The target is a four helix bundle protein from the Microgenomates group.

Target sequence: MAQVKFDIYPRIFDVVVFTIRLTQRISKTEANKVIIAQLLRSVTSMGANAEEADGVSSKKDFIHCFTIVRKEGKESSFWVKLLGELNPALKIDCEKIIKELYEIVAIVSKIISRSREH

Starting nanobody, numbered sequentially along the chain: QVQLQESGGGLVQAGGSLRLSCAGSGRTDSIYRVAWFRQAPGKEREFVSSINLNLDYPVYRDSVKGRFTIARDNAANAVYLQMNSLKPEDTAVYYCAARPPSPGSAYWGQGTQVTVSS

The two are predicted to dock like this:
Amino acid sequence: MAQVKFDIYPRIFDVVVFTIRLTQRISKTEANKVIIAQLLRSVTSMGANAEEADGVSSKKDFIHCFTIVRKEGKESSFWVKLLGELNPALKIDCEKIIKELYEIVAIVSKIISRSREH
Amino acid sequence: QVQLQESGGGLVQAGGSLRLSCAGSGRTDSIYRVAWFRQAPGKEREFVSSINLNLDYPVYRDSVKGRFTIARDNAANAVYLQMNSLKPEDTAVYYCAARPPSPGSAYWGQGTQVTVSS
Repeated sequence: MAQVKFDIYPRIFDVVVFTIRLTQRISKTEANKVIIAQLLRSVTSMGANAEEADGVSSKKDFIHCFTIVRKEGKESSFWVKLLGELNPALKIDCEKIIKELYEIVAIVSKIISRSREH
Repeated sequence: QVQLQESGGGLVQAGGSLRLSCAGSGRTDSIYRVAWFRQAPGKEREFVSSINLNLDYPVYRDSVKGRFTIARDNAANAVYLQMNSLKPEDTAVYYCAARPPSPGSAYWGQGTQVTVSS
């Protein structure tokens, strides 16, 4: 668990910061505003729940926090995909975020599974 | 496993430049982050810079911002650290480290000496 702690937490923080900075570069059309608001809520919730997981003392609470991290990561990926389709100039950066979120979700899924076994 | 080899160190006068390279071999397709650390004699190892390879997102220690640049060299399967405006306090052994996407220990290179004379 200690090695997982060091690897995943800064990785989640990085993608949250990168995503927030990307939204600052997007033109503020009405559609973009709505999607950005949803993305900012989900990606920051992912980050906050990861921070909470780092501080909890029970296995139940740890699994719960990471279940939320996984959920919010998947939701964030969807919003980023929409932004990439609506904003072609940013599509490459959106694909980078989607790839990183997919890897994070896969790691978090393994963390949850291993925590339930032991 | 991943093996890392630093190169490009040496002796340079203050104000000069050096480019360090961190070349990877083995199962490098699993590496998501490469970082540079340094250790001066009698001091603890300190963070210098890192890059998330999926996001292409660099981070720098404050004291090197604007002078050092970390970037991926896709042609050489390597990450480089361009060090400009070098100062005597930059004198240290520089190490690269790589972290895999899944939980695990970081891989470390052997280090390369950088010496900046006044």

All structures and binding outcomes here are computed predictions, not measurements.

## Step 1

Does L55->S/R99->Q/P103->A compromise recognition of the target?

Result: Yes, predicted recognition suffers, and the starting design remains the template. Binder L55, in CDR2, rests against target D14, V15, F18, K96, I97 and E100. In CDR3, R99 forms a salt bridge with target D7, and P103 grazes D7 and I107. The variant cannot be placed reliably. Losing leucine's hydrophobic bulk is a plausible cause, though the edits are not separated.

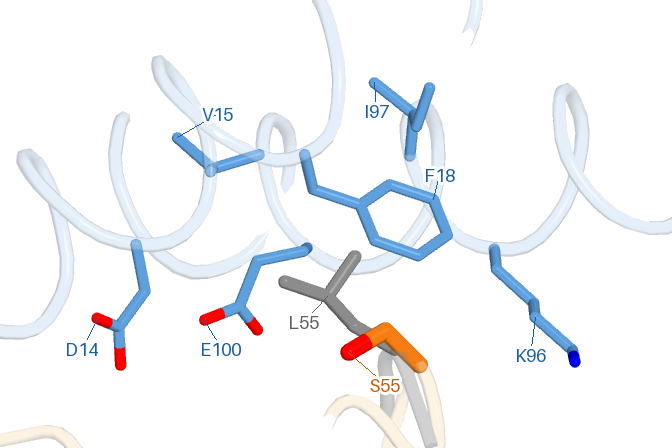
L55->S laid onto the template's pose near target V15, F18 and I97, with the old side chain gray, the new one orange and target residues blue. Here and below, any dashes link polar atoms that lie close in one sampled model; a bond that most other predictions lack is treated as absent in the text.

## Step 2

Would S102->Y hurt the binder's grip on the target?

Result: No, predicted binding holds about steady. CDR3's S102 has no lasting contact, whereas tyrosine reaches target I107, K110 and R114 and hydrogen-bonds to R114. The added contacts bring no clear gain, and the template stays.

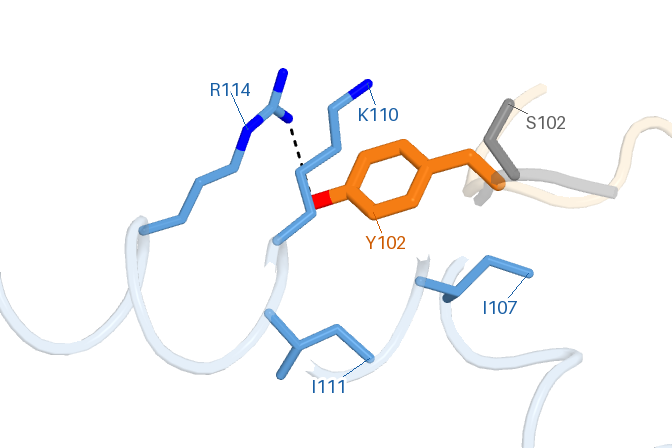
S102->Y with target I107, K110, I111 and R114.

## Step 3

Is P101->D likely to be harmful to binding?

Result: No, it is predicted to be roughly neutral and is not kept. In CDR3, P101 only brushes target R11 and I107. Aspartate forms a salt bridge with R11 and lies against I107, but the cost of shedding water from the charges may cancel the benefit.

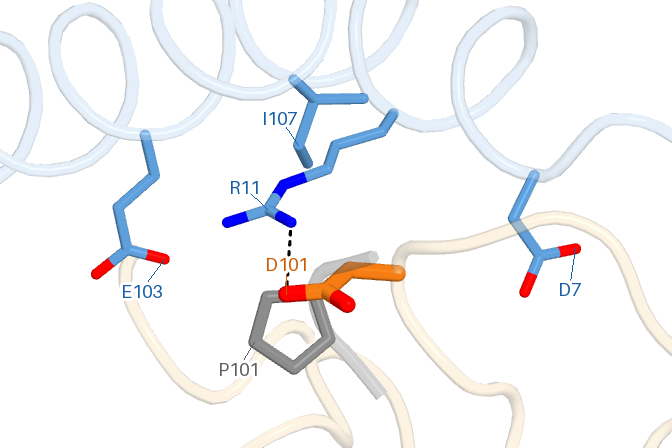
P101->D with target D7, R11, E103 and I107.

## Step 4

Does R99->N/P101->S/P103->D impair recognition?

Result: No, predicted recognition improves, and this variant becomes the template. Binder position 99 gives up its salt bridge with target D7, S101 makes no stable contact, and D103 just touches target F6. These contacts do not explain the gain. Replacing two prolines may let CDR3 settle differently, but no single edit can be credited.

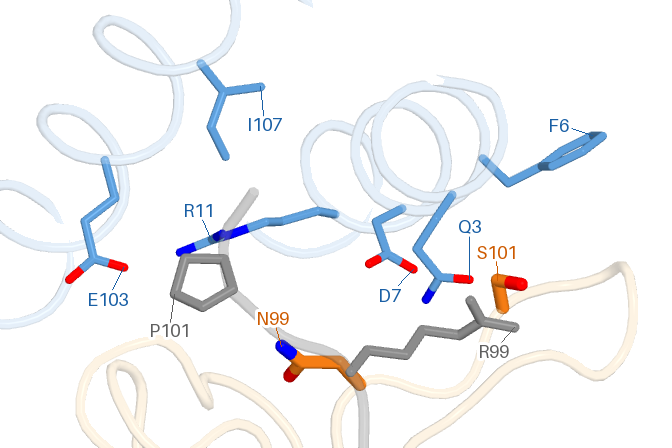
R99->N/P101->S with target F6, D7, R11 and I107.

## Step 5

Would N52->S/N54->S/D56->G weaken the binder's hold?

Result: Yes, predicted binding falls sharply, so the template is unchanged. In CDR2, N52 hydrogen-bonds to target E100, while N54 bonds to E100 and E103 and leans on K99. Binder D56 barely reaches target K96. No dependable pose emerges for the variant. Serines may be too short to preserve those bonds, and glycine may loosen the loop.

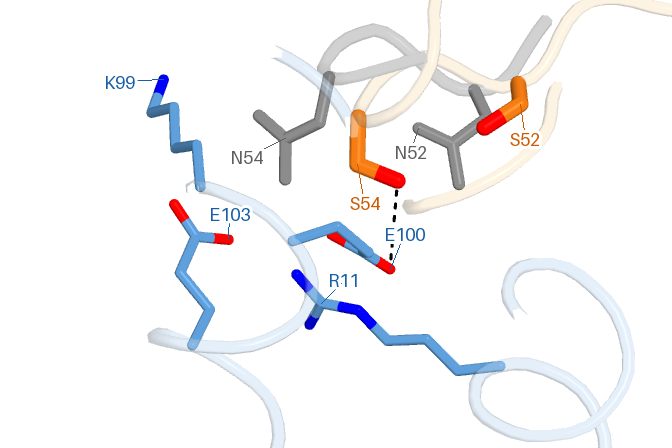
N52->S/N54->S with target R11, K99, E100 and E103.

## Step 6

Is D56->P likely to damage binding?

Result: Yes, it is predicted to be very harmful and is dropped. The variant has no trustworthy placement, although binder D56 only grazes target K96. So slight a contact hardly explains the loss. Proline restricts the backbone and lacks an amide hydrogen, so it may distort the CDR2 turn next to L55.

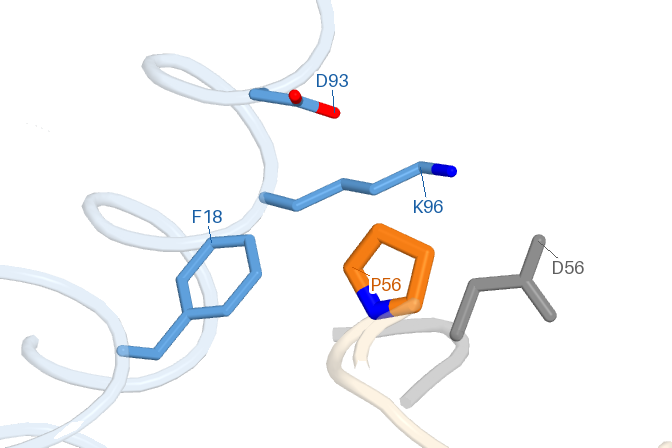
D56->P with target F18, D93 and K96.

## Step 7

Does N54->H/N99->H/S101->H compromise recognition?

Result: Yes, predicted recognition is badly compromised, and the template stands. The binding position becomes uncertain. Binder N99 and S101 have no steady contacts to lose here, whereas N54 hydrogen-bonds to target E100 and E103. A histidine ring may fit that site poorly, though the CDR3 edits could also contribute.

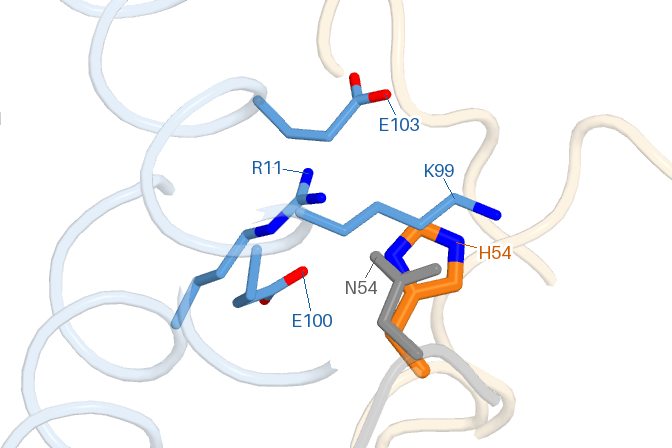
N54->H with target R11, K99, E100 and E103.

## Step 8

Would Y32->R hurt the binder's grip?

Result: No, predicted binding improves greatly, and this variant is the new template. In CDR1, Y32 lies against target R11. Arginine keeps that packing and adds a salt bridge with target E103, which apparently outweighs the like charge of R11 close by. Neighboring binder R33 also gains packing against target P10 and R11 and recovers the starting design's salt bridge with D14.

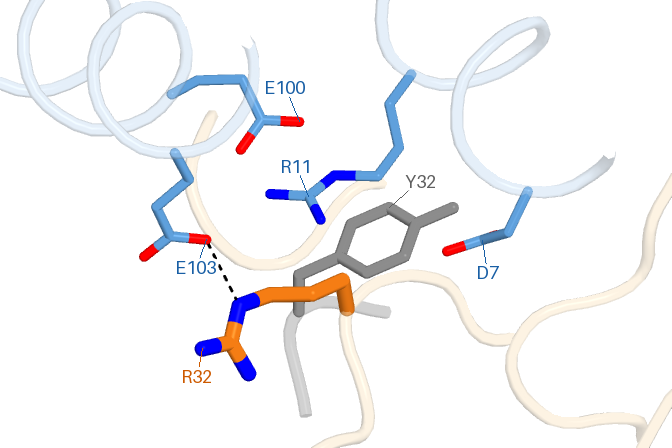
Y32->R with target D7, R11, E100 and E103.

## Step 9

Is L55->F/P100->V/S102->T likely to harm binding?

Result: Yes, it is predicted to be harmful and is set aside. Binder F55 keeps most of leucine's partners but loses target D14. In CDR3, V100 brushes target R11 where proline brushed D7 and P10. T102 meets target E103 and A106 and makes a backbone hydrogen bond with K110.

The pose shifts, breaking binder N52's bond to target E100 and bringing binder R32 near the positive target K99. These changes may outweigh the new contacts.

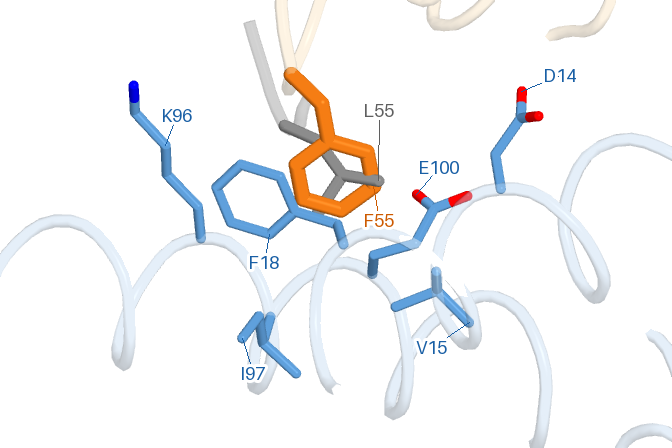
L55->F with target D14, V15, F18, K96, I97 and E100.

## Step 10

Does P100->V/S102->T/G104->K impair recognition?

Result: Yes, predicted recognition declines, and the template stays. These CDR3 positions previously touch the target little or not at all. Now V100 and T102 make backbone hydrogen bonds with target R11 and K110, and K104 rests on target I111. However, the binder moves, its N99 leaves target D7, and its R32 again approaches target K99. The added contacts may come at the expense of a better orientation.

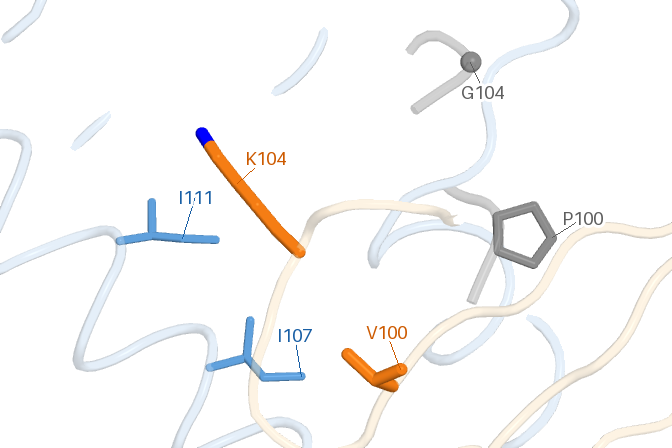
P100->V/G104->K with target I107 and I111, the old binder laid onto the new pose.

## Step 11

Would L55->F/D56->G/G104->K loosen the binder's grip?

Result: Yes, predicted binding is much weaker, and none of the edits is kept. The variant cannot be positioned with confidence. Of the binder residues replaced, only L55 packs extensively, against target V15, F18, I97 and their neighbors. A bulky ring beside a flexible glycine may unsettle CDR2, but K104 cannot be cleared of blame.

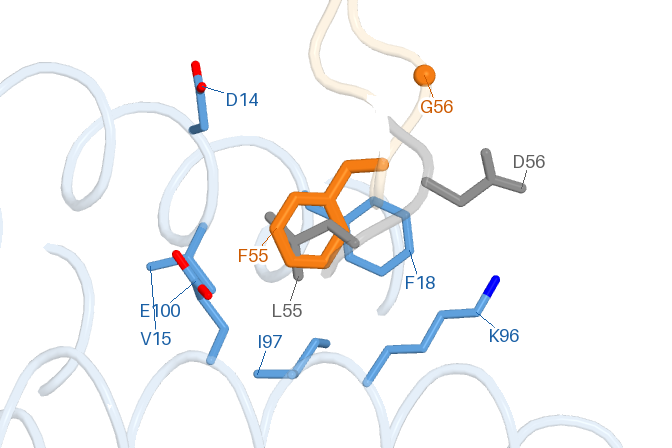
L55->F/D56->G with target D14, V15, F18, K96, I97 and E100.

## Step 12

Is L55->I likely to be harmful?

Result: Yes, predicted binding weakens, so leucine stays. Isoleucine retains leucine's contacts except for target I97. Binder N52 also loses a hydrogen bond to target D14, and binder N99 leaves D7. The two side chains are equal in size, but isoleucine branches nearer the backbone, which suggests that shape matters here as well as hydrophobicity.

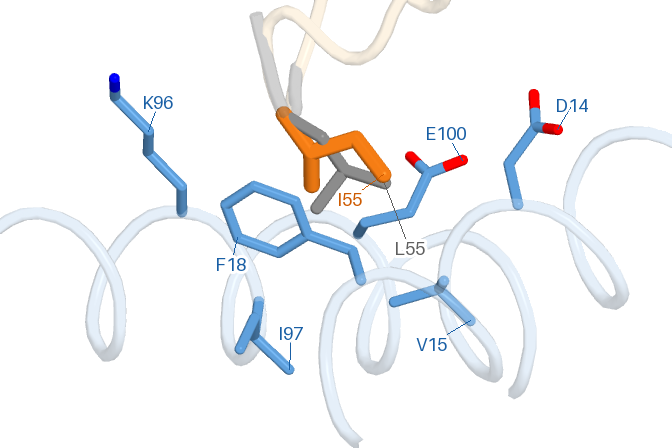
L55->I with target D14, V15, F18, K96, I97 and E100.

## Step 13

Does L55->F/S102->T/G104->K compromise recognition?

Result: Yes, predicted recognition drops steeply, and the template is retained. No reliable pose is found. Binder S102 and G104 have no stable contacts to give up, so suspicion falls on disturbing L55's fit against target V15, F18 and I97, although a change in CDR3 shape is also possible.

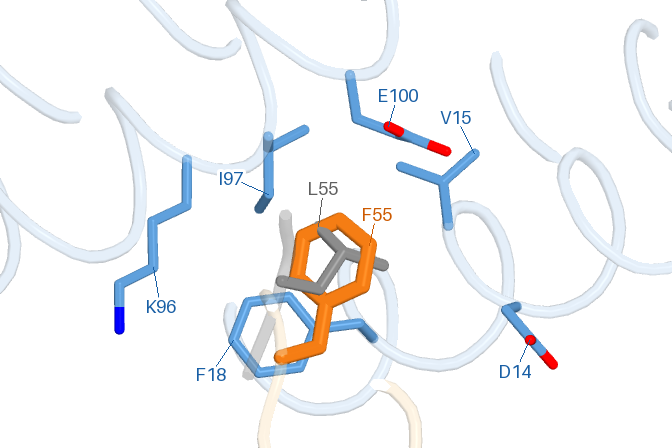
L55->F with target D14, V15, F18, K96, I97 and E100.

## Step 14

Would L55->F/P58->I/S102->T hurt the binder's hold?

Result: Yes, a large loss of binding is predicted, and the edits are discarded. Binder F55 no longer reaches target K96 or I97. CDR2 position 58 makes no steady contact as either residue, while T102 gains a backbone hydrogen bond with target K110. The pose shifts, separating binder N52 from target D14 and binder N54 from target K99. New contacts, such as binder W108 against target Q3, apparently cannot make up for the disturbed CDR2.

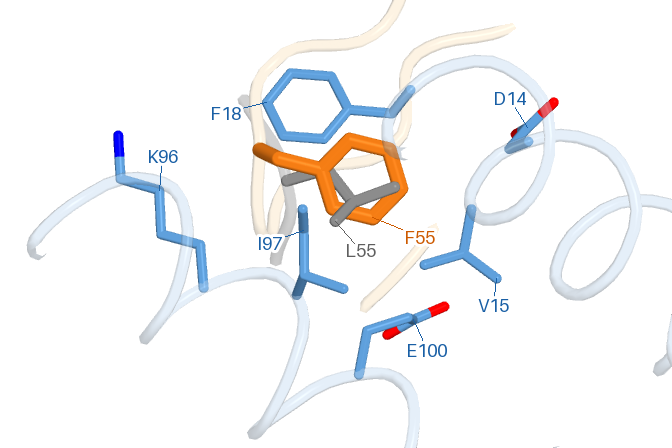
L55->F with target D14, V15, F18, K96, I97 and E100.

## Step 15

Is L55->F alone likely to harm binding?

Result: Yes, it is predicted to be severely harmful, and the template keeps L55. This edit by itself leaves the binder without a credible pose. The rigid ring probably fits poorly where leucine nestles against target V15, F18 and I97. That could account for much of the loss in the earlier F55 variants, though the milder decline in step 9 shows that accompanying edits matter.

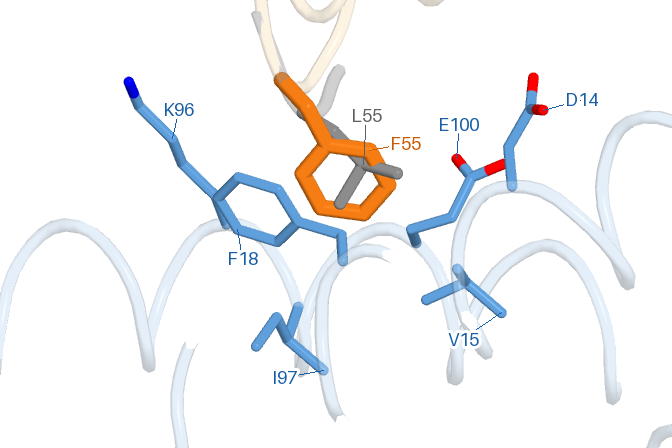
L55->F with target D14, V15, F18, K96, I97 and E100.

## Step 16

Does R32->Q/N52->S/Y107->M impair recognition?

Result: Yes, predicted recognition is far poorer, and the template stands. The variant's placement is unresolved. Neutral glutamine cannot reproduce binder R32's salt bridge with target E103, and serine may fall short of N52's hydrogen bonds to target D14 and E100. Binder Y107, in CDR3, has no lasting target contact. The share of each edit is unknown.

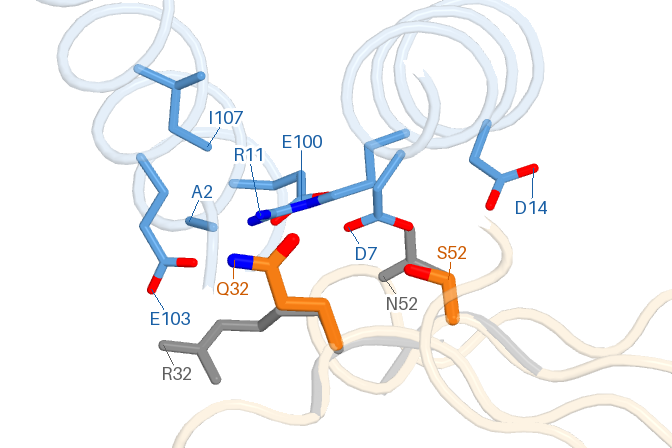
R32->Q/N52->S laid onto the template's pose near target R11, D14, E100 and E103.

## The overall best design

The template from step 8 is the best design, carrying Y32->R/R99->N/P101->S/P103->D. Its modelled interface is confident, and its predicted binding is far better than the starting design's.

Final sequence: QVQLQESGGGLVQAGGSLRLSCAGSGRTDSIRRVAWFRQAPGKEREFVSSINLNLDYPVYRDSVKGRFTIARDNAANAVYLQMNSLKPEDTAVYYCAANPSSDGSAYWGQGTQVTVSS

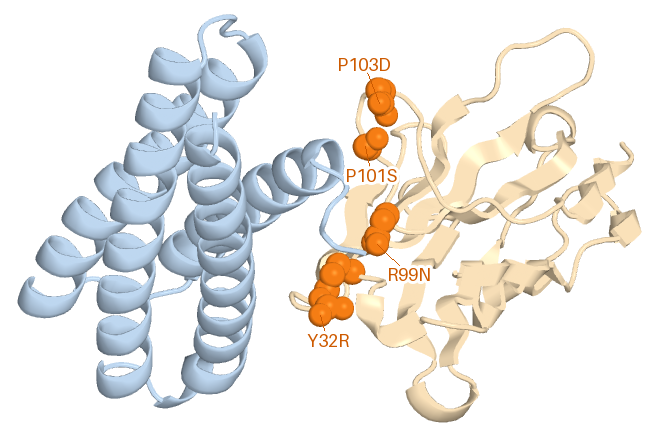
The whole final complex, with the target pale blue, the binder pale orange and side chains that differ from the start as orange spheres.

## What this target wants

The predictions favor a hydrophobic CDR2 anchor surrounded by polar contacts on the target's helices. Leucine suits binder position 55, against target V15, F18 and I97, with binder Y57 packing on D14 and F18 alongside. Asparagines at binder 52 and 54 supply hydrogen bonds to target D14, E100 and E103, although neither is edited alone.

In CDR1, the predictions favor arginine at 32, paired with target E103, while R33 pairs with target D14. In CDR3, they favor N99, S101 and D103 as a set, which in the final model rests against target F6 and D7.

The clearest things to avoid are phenylalanine or isoleucine at binder 55 and proline at 56. Extra CDR3 contacts toward target I107, K110, I111 and R114 bring no predicted gain in the variants tried, and combinations that shift the pose all fare worse.